Target, spore protease YyaC from Syntrophomonadaceae: MIIVEKHYRQAEAKDALIEALHSNLNLLEREPLFLCIGTDRNILDCFGPLAGTMIREQSPELLVFGSLEHPLHGKNLRQKLKMIKNDHSSGIEIAIDASVGREEELGIIKFRHGPLFPGKALGKRLPAVGEFSIIAMVGIKPEVRNWNSLGQGSITAVYHMARLLADAIVEWNEYRVSSSS

Starting nanobody, numbered sequentially along its chain: EVQLVESGGGLVQPGGSLRLSCAASGFTLKDVLFIGWVRRAPGKGEELVARISIFRGRTSYADSVKGRFTISADISKNTAYLQMNSLRVEDTAVYYCARVRYGPDSYGYRYDYWGQGTLVTVSS

All structures and outcomes here are model predictions, not experimental results.

## Mutant 1

The substitutions p.Gly108Ala + p.Tyr109Ala alter CDR3 of the starting binder, the first incumbent, which has no reliable placement on the target. The variant shows poorer predicted binding and is dropped. It cannot be placed reliably either, so contacts offer no explanation.

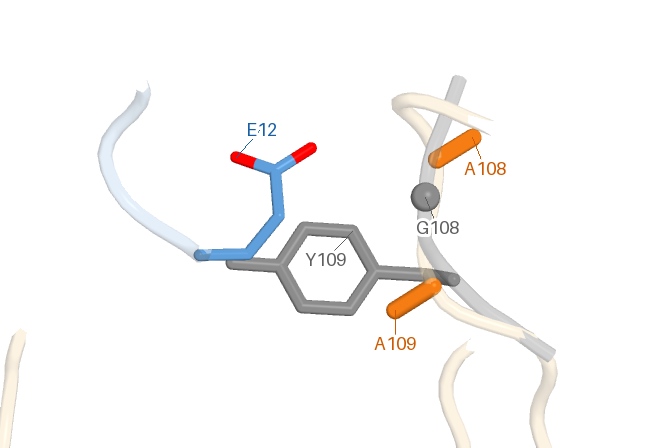
Substitutions p.Gly108Ala + p.Tyr109Ala near target Glu12, with the old binder laid onto the new pose, old side chains gray, new ones orange and target residues blue. In every panel, a dashed line is a polar contact in that particular model; some don't hold up in repeat predictions, and the text doesn't count them.

## Mutant 2

In CDR2, p.Ser53Phe replaces a serine with no assignable contacts. The result is predicted to bind more tightly than the incumbent and succeeds it. The binder now adopts a defined pose, with Phe53 against target helix residues Ile18 and Glu171. The ring probably supplies a nonpolar anchor that serine cannot.

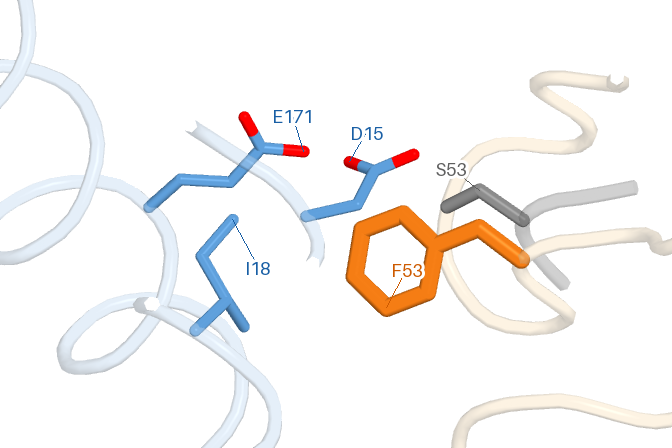
Substitution p.Ser53Phe with target Asp15, Ile18 and Glu171.

## Mutant 3

The substitution p.Phe53Ile exchanges the ring lying against target Ile18 and Glu171 for a branched aliphatic group. The model expects binding to fall sharply, so Phe53 stays. The defined pose disappears, suggesting that this site needs the ring's reach or flatness as well as hydrophobicity.

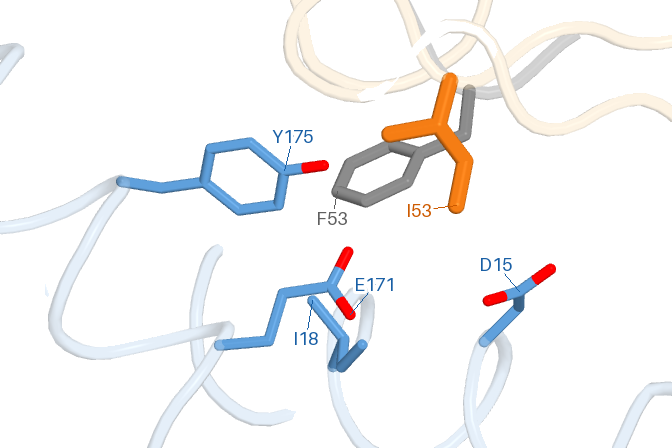
Substitution p.Phe53Ile with target Asp15, Ile18, Glu171 and Tyr175.

## Mutant 4

In CDR3, p.Tyr102Phe removes the hydroxyl from a tyrosine that hydrogen-bonds to target Glu12 and rests against Glu12, Ala16 and Glu19. This mutant outperforms the incumbent in the prediction and replaces it.

Binder Phe102 loses that hydrogen bond but keeps the packing and a backbone bond to target Glu19, and adds contact with Asp15. Binder Pro104 also gains a backbone-to-backbone hydrogen bond with target Glu5. The ring may sit better on the helix without its hydroxyl.

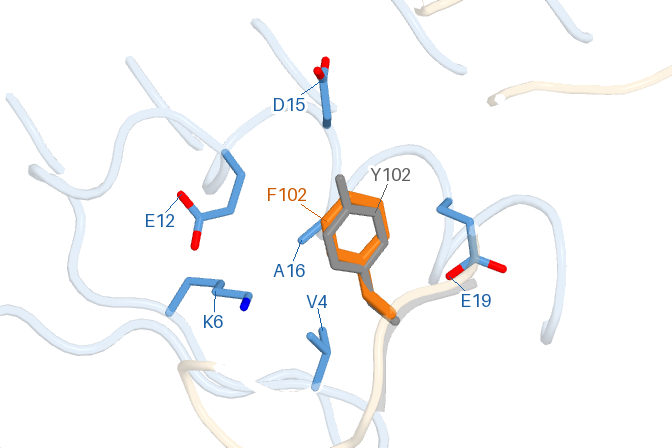
Substitution p.Tyr102Phe with target Glu12, Asp15, Ala16 and Glu19.

## Mutant 5

The pair p.Arg51Lys + p.Pro104Leu changes a CDR2 arginine salt-bridged to target Asp15 and a CDR3 proline that touches target Ile2 and bonds to the Glu5 backbone. The binder ends up with worse predicted binding, and neither substitution is kept.

Binder Lys51 pairs with target Glu12 and Asp15, while Leu104 shifts to target Ile3. The backbone bonds from binder positions 104 and 102 to target Glu5 and Glu19 are lost. Removing proline may loosen the loop, but the substitutions' effects cannot be separated.

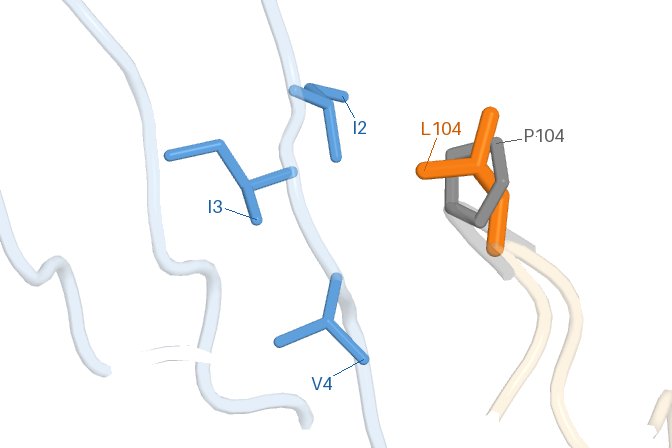
Substitution p.Pro104Leu with target Ile2, Ile3 and Val4.

## Mutant 6

In CDR2, p.Phe55Ile replaces a ring resting on target helix residues Glu174 and Tyr175. The variant shows much poorer predicted binding and is dropped. Binder Ile55 touches only target Tyr175, and binder Pro104 loses its bond to target Glu5. Isoleucine probably covers this helix surface less well.

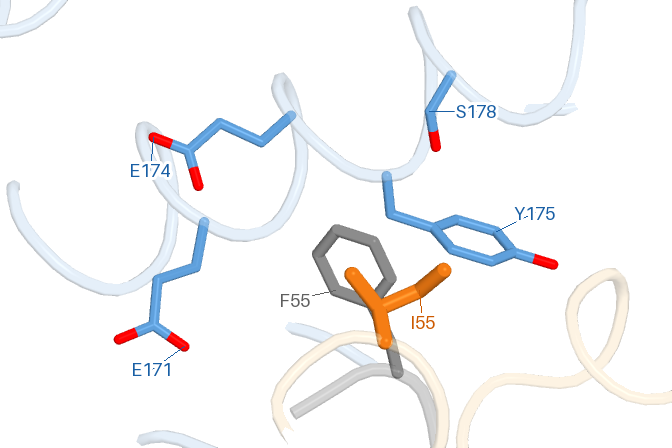
Substitution p.Phe55Ile with target Glu171, Glu174, Tyr175 and Ser178.

## Mutant 7

The pair p.Phe34Lys + p.Arg56Lys alters a CDR1 ring lying against target Asp15 and Glu19 and a CDR2 arginine salt-bridged to target Glu171 and Glu174. The result is modelled as a far looser binder than the incumbent, which stands. No dependable pose remains. Lysine may be unable to replace the ring's packing despite the nearby acids, although this mutant isolates neither substitution.

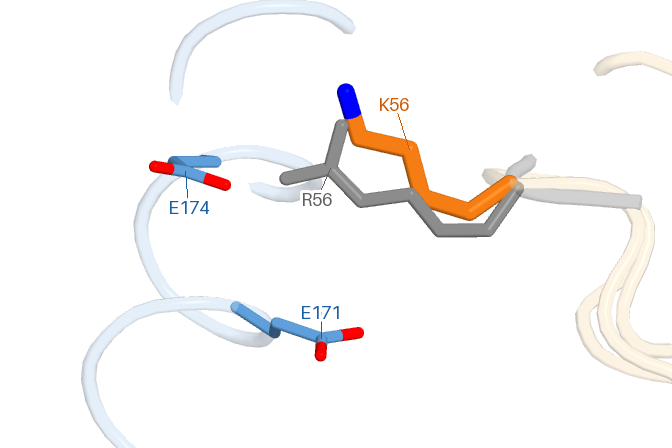
Substitution p.Arg56Lys, laid onto the earlier design's pose, with target Glu171 and Glu174.

## Mutant 8

The pair p.Arg56Lys + p.Ser106Phe changes the same arginine, bridged to target Glu171 and Glu174, and a CDR3 serine. That serine hydrogen-bonds to the target Glu5 backbone and, through its own backbone, to target Lys6 and Gln10. The model expects binding to rise, and both substitutions are carried forward.

Binder Phe106 lies across target strand residues Glu5, Lys6, His7 and Ile108 and loop residue Gln10, keeping the backbone bond to Lys6. Binder Lys56 touches target Glu171 but forms a salt bridge only with Glu174. Elsewhere in the binder, Phe55 reaches target Ser178, and Pro104 loses its bond to target Glu5. The added ring packing plausibly outweighs the lost polar contacts, though neither substitution is tested alone.

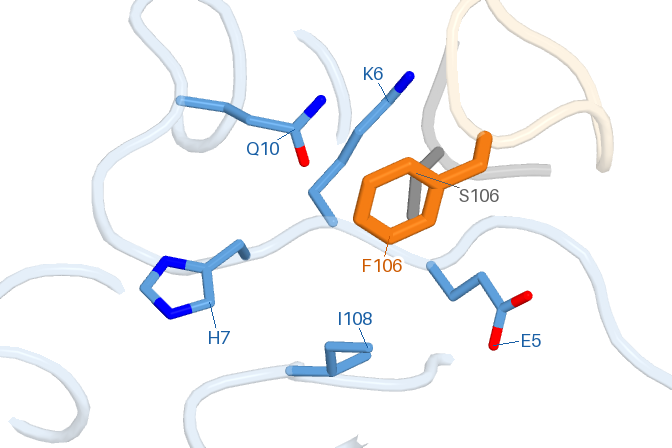
Substitution p.Ser106Phe with target Glu5, Lys6, His7, Gln10 and Ile108.

## Mutant 9

The pair p.Arg51Asn + p.Phe106Asn replaces the arginine paired with target Asp15 and the ring covering the target strands. In predicted binding it falls far short of the incumbent and is dropped. Binder Asn51 makes no persistent contact, while Asn106 retains only packing against target Glu5 and the backbone bond to Lys6. Both the lost salt bridge and the reduced packing may contribute.

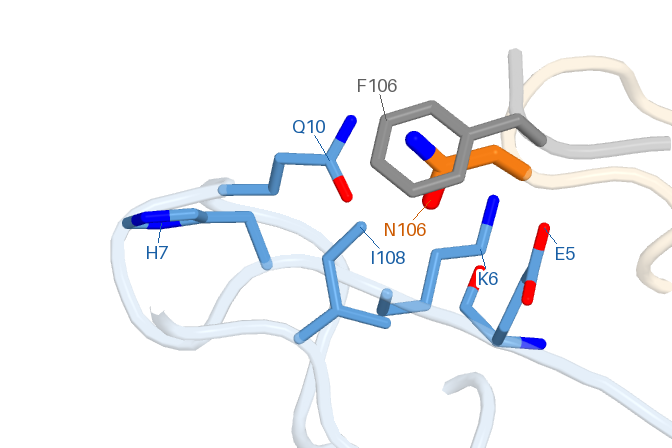
Substitution p.Phe106Asn with target Glu5, Lys6, His7, Gln10 and Ile108.

## Mutant 10

The pair p.Phe53Asp + p.Phe106Asp exchanges the rings on target Ile18 and the target strands for carboxylates. The binder ends up with far worse computed binding, so both rings stay. Its placement becomes uncertain, probably because aspartate removes packing and brings negative charge to an acidic surface.

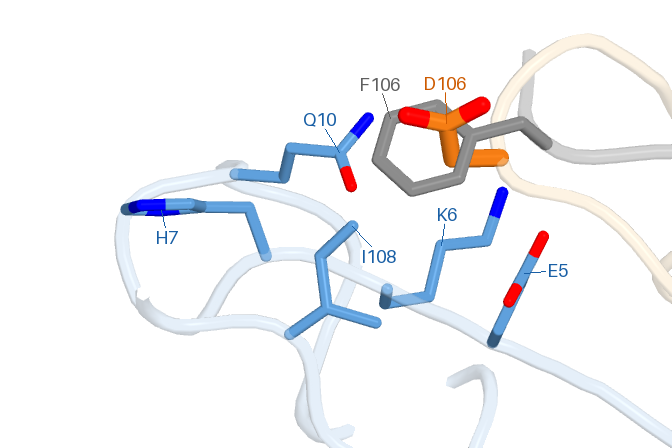
Substitution p.Phe106Asp with target Glu5, Lys6, His7, Gln10 and Ile108.

## Mutant 11

The substitution p.Phe55His alters the CDR2 ring that now touches target Glu174, Tyr175 and Ser178. The variant shows much poorer predicted binding and is set aside. It has no trustworthy pose, suggesting that a smaller, more polar ring cannot stand in for phenylalanine.

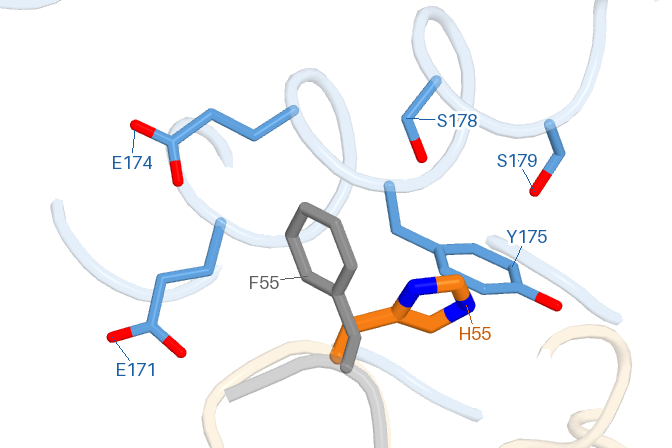
Substitution p.Phe55His, laid onto the earlier design's pose, with target Glu174, Tyr175 and Ser178.

## Mutant 12

With p.Phe55Arg, a positive side chain replaces the same ring beside target Glu174, Tyr175 and Ser178. The result is expected to bind far more loosely than the incumbent, which is retained. The pose is again unresolved. Taken with isoleucine and histidine, arginine suggests that a broad nonpolar face matters more here than complementary charge.

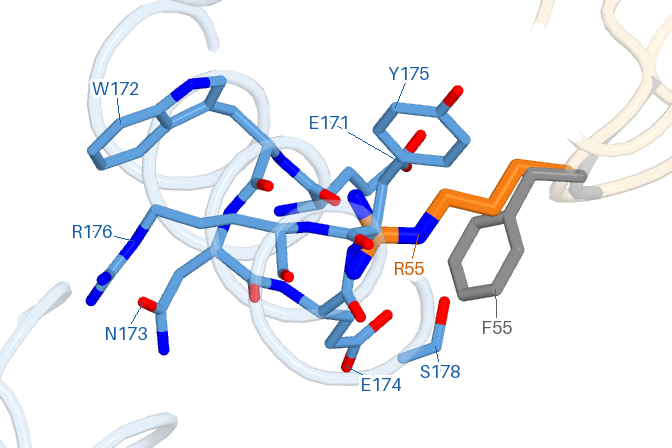
Substitution p.Phe55Arg, laid onto the earlier design's pose, with target Glu171, Glu174, Tyr175 and Ser178.

## Mutant 13

In CDR3, p.Phe102Met puts a flexible thioether in place of the ring on target Glu12, Asp15, Ala16 and Glu19. The model expects binding to fall steeply, and Phe102 stays. Binder Met102 keeps the same partners and backbone bond, while binder Phe106 loses target His7. These contacts hardly explain so large a drop, although ring rigidity may matter.

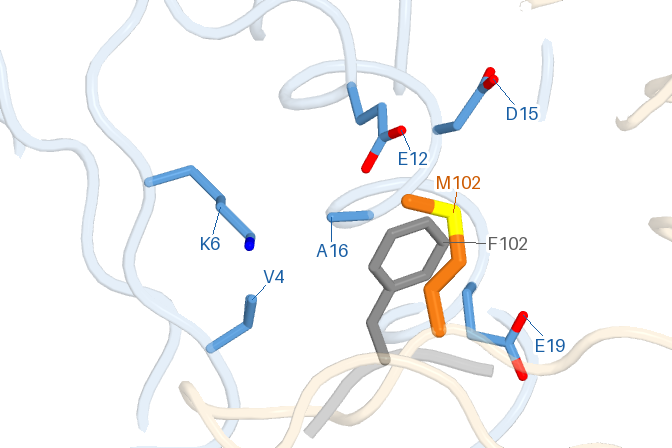
Substitution p.Phe102Met with target Glu12, Asp15, Ala16 and Glu19.

## Mutant 14

The substitution p.Phe102Leu replaces that ring, on the same target helix, with a branched side chain. It is predicted to underperform the incumbent by a wide margin and is dropped.

Binder Leu102 loses target Glu12 and the backbone bond to Glu19. Binder Phe55 parts from target Ser178, and binder Phe106 loses target Glu5 and its bond to Lys6. As with methionine, the distant changes suggest that a ring here helps seat other parts of the binder.

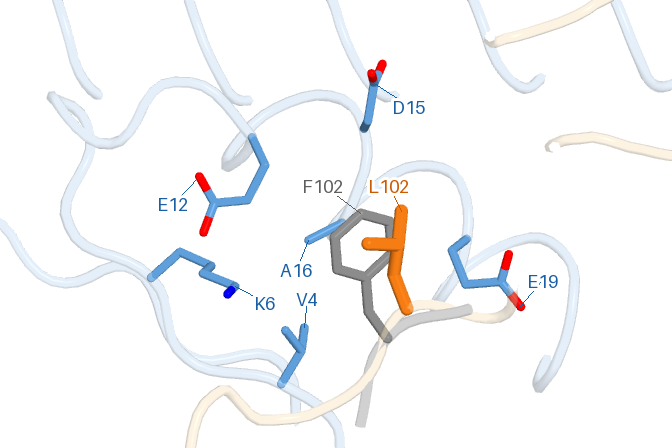
Substitution p.Phe102Leu with target Glu12, Asp15, Ala16 and Glu19.

## Mutant 15

In CDR2, p.Arg51Glu reverses the charge of the residue that lies against target Asp15 and forms a salt bridge with it. The binder ends up with much worse predicted binding, so Arg51 remains. The model finds no reliable placement, consistent with repulsion from target Asp15 and nearby Glu12.

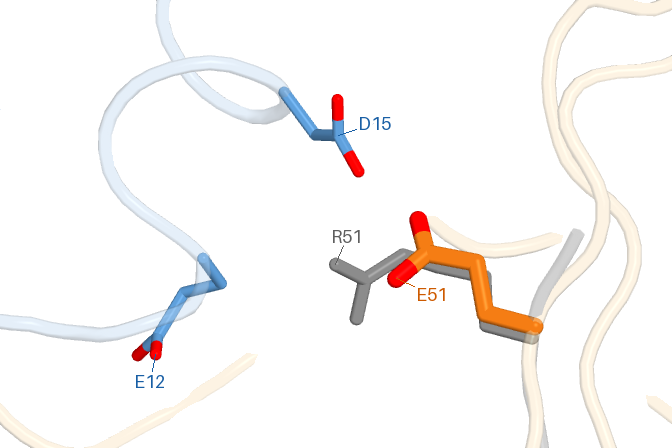
Substitution p.Arg51Glu with target Glu12 and Asp15.

## What the predictions favor

The best design in the series is mutant 8, which carries p.Ser53Phe + p.Arg56Lys + p.Tyr102Phe + p.Ser106Phe. It has a confidently modelled interface and is predicted to bind far better than the start.

Final sequence: EVQLVESGGGLVQPGGSLRLSCAASGFTLKDVLFIGWVRRAPGKGEELVARIFIFKGRTSYADSVKGRFTISADISKNTAYLQMNSLRVEDTAVYYCARVRFGPDFYGYRYDYWGQGTLVTVSS

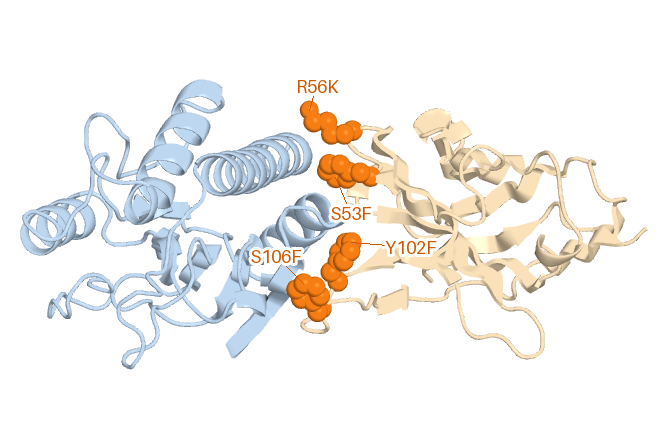
The final complex, with the target pale blue, the binder pale orange and side chains that differ from the start as orange spheres.

Although the target surface is rich in acids, the predictions favor phenyl rings at several binder positions. Phe53 sits on target Ile18, Phe55 on the target helix around Tyr175, Phe102 on the target helix from Glu12 to Glu19, and Phe106 on the target strands around Lys6 and Ile108. Support for Phe106 comes only from paired substitutions. In the binder's CDR1, Leu33 and Phe34 add packing around target Glu19, and the Asp31 backbone bonds to target Tyr175, though none is tested alone.

Positive binder side chains complement the rings: Arg51 pairs with target Asp15, Lys56 with target Glu174, and the untested Arg58 with target Asp15 and Glu171. The predictions favor keeping these charges and avoiding acidic residues opposite the target's own, especially at binder position 51. They also argue against replacing the rings at binder positions 53, 55 and 102 with the aliphatic, polar or charged side chains examined here.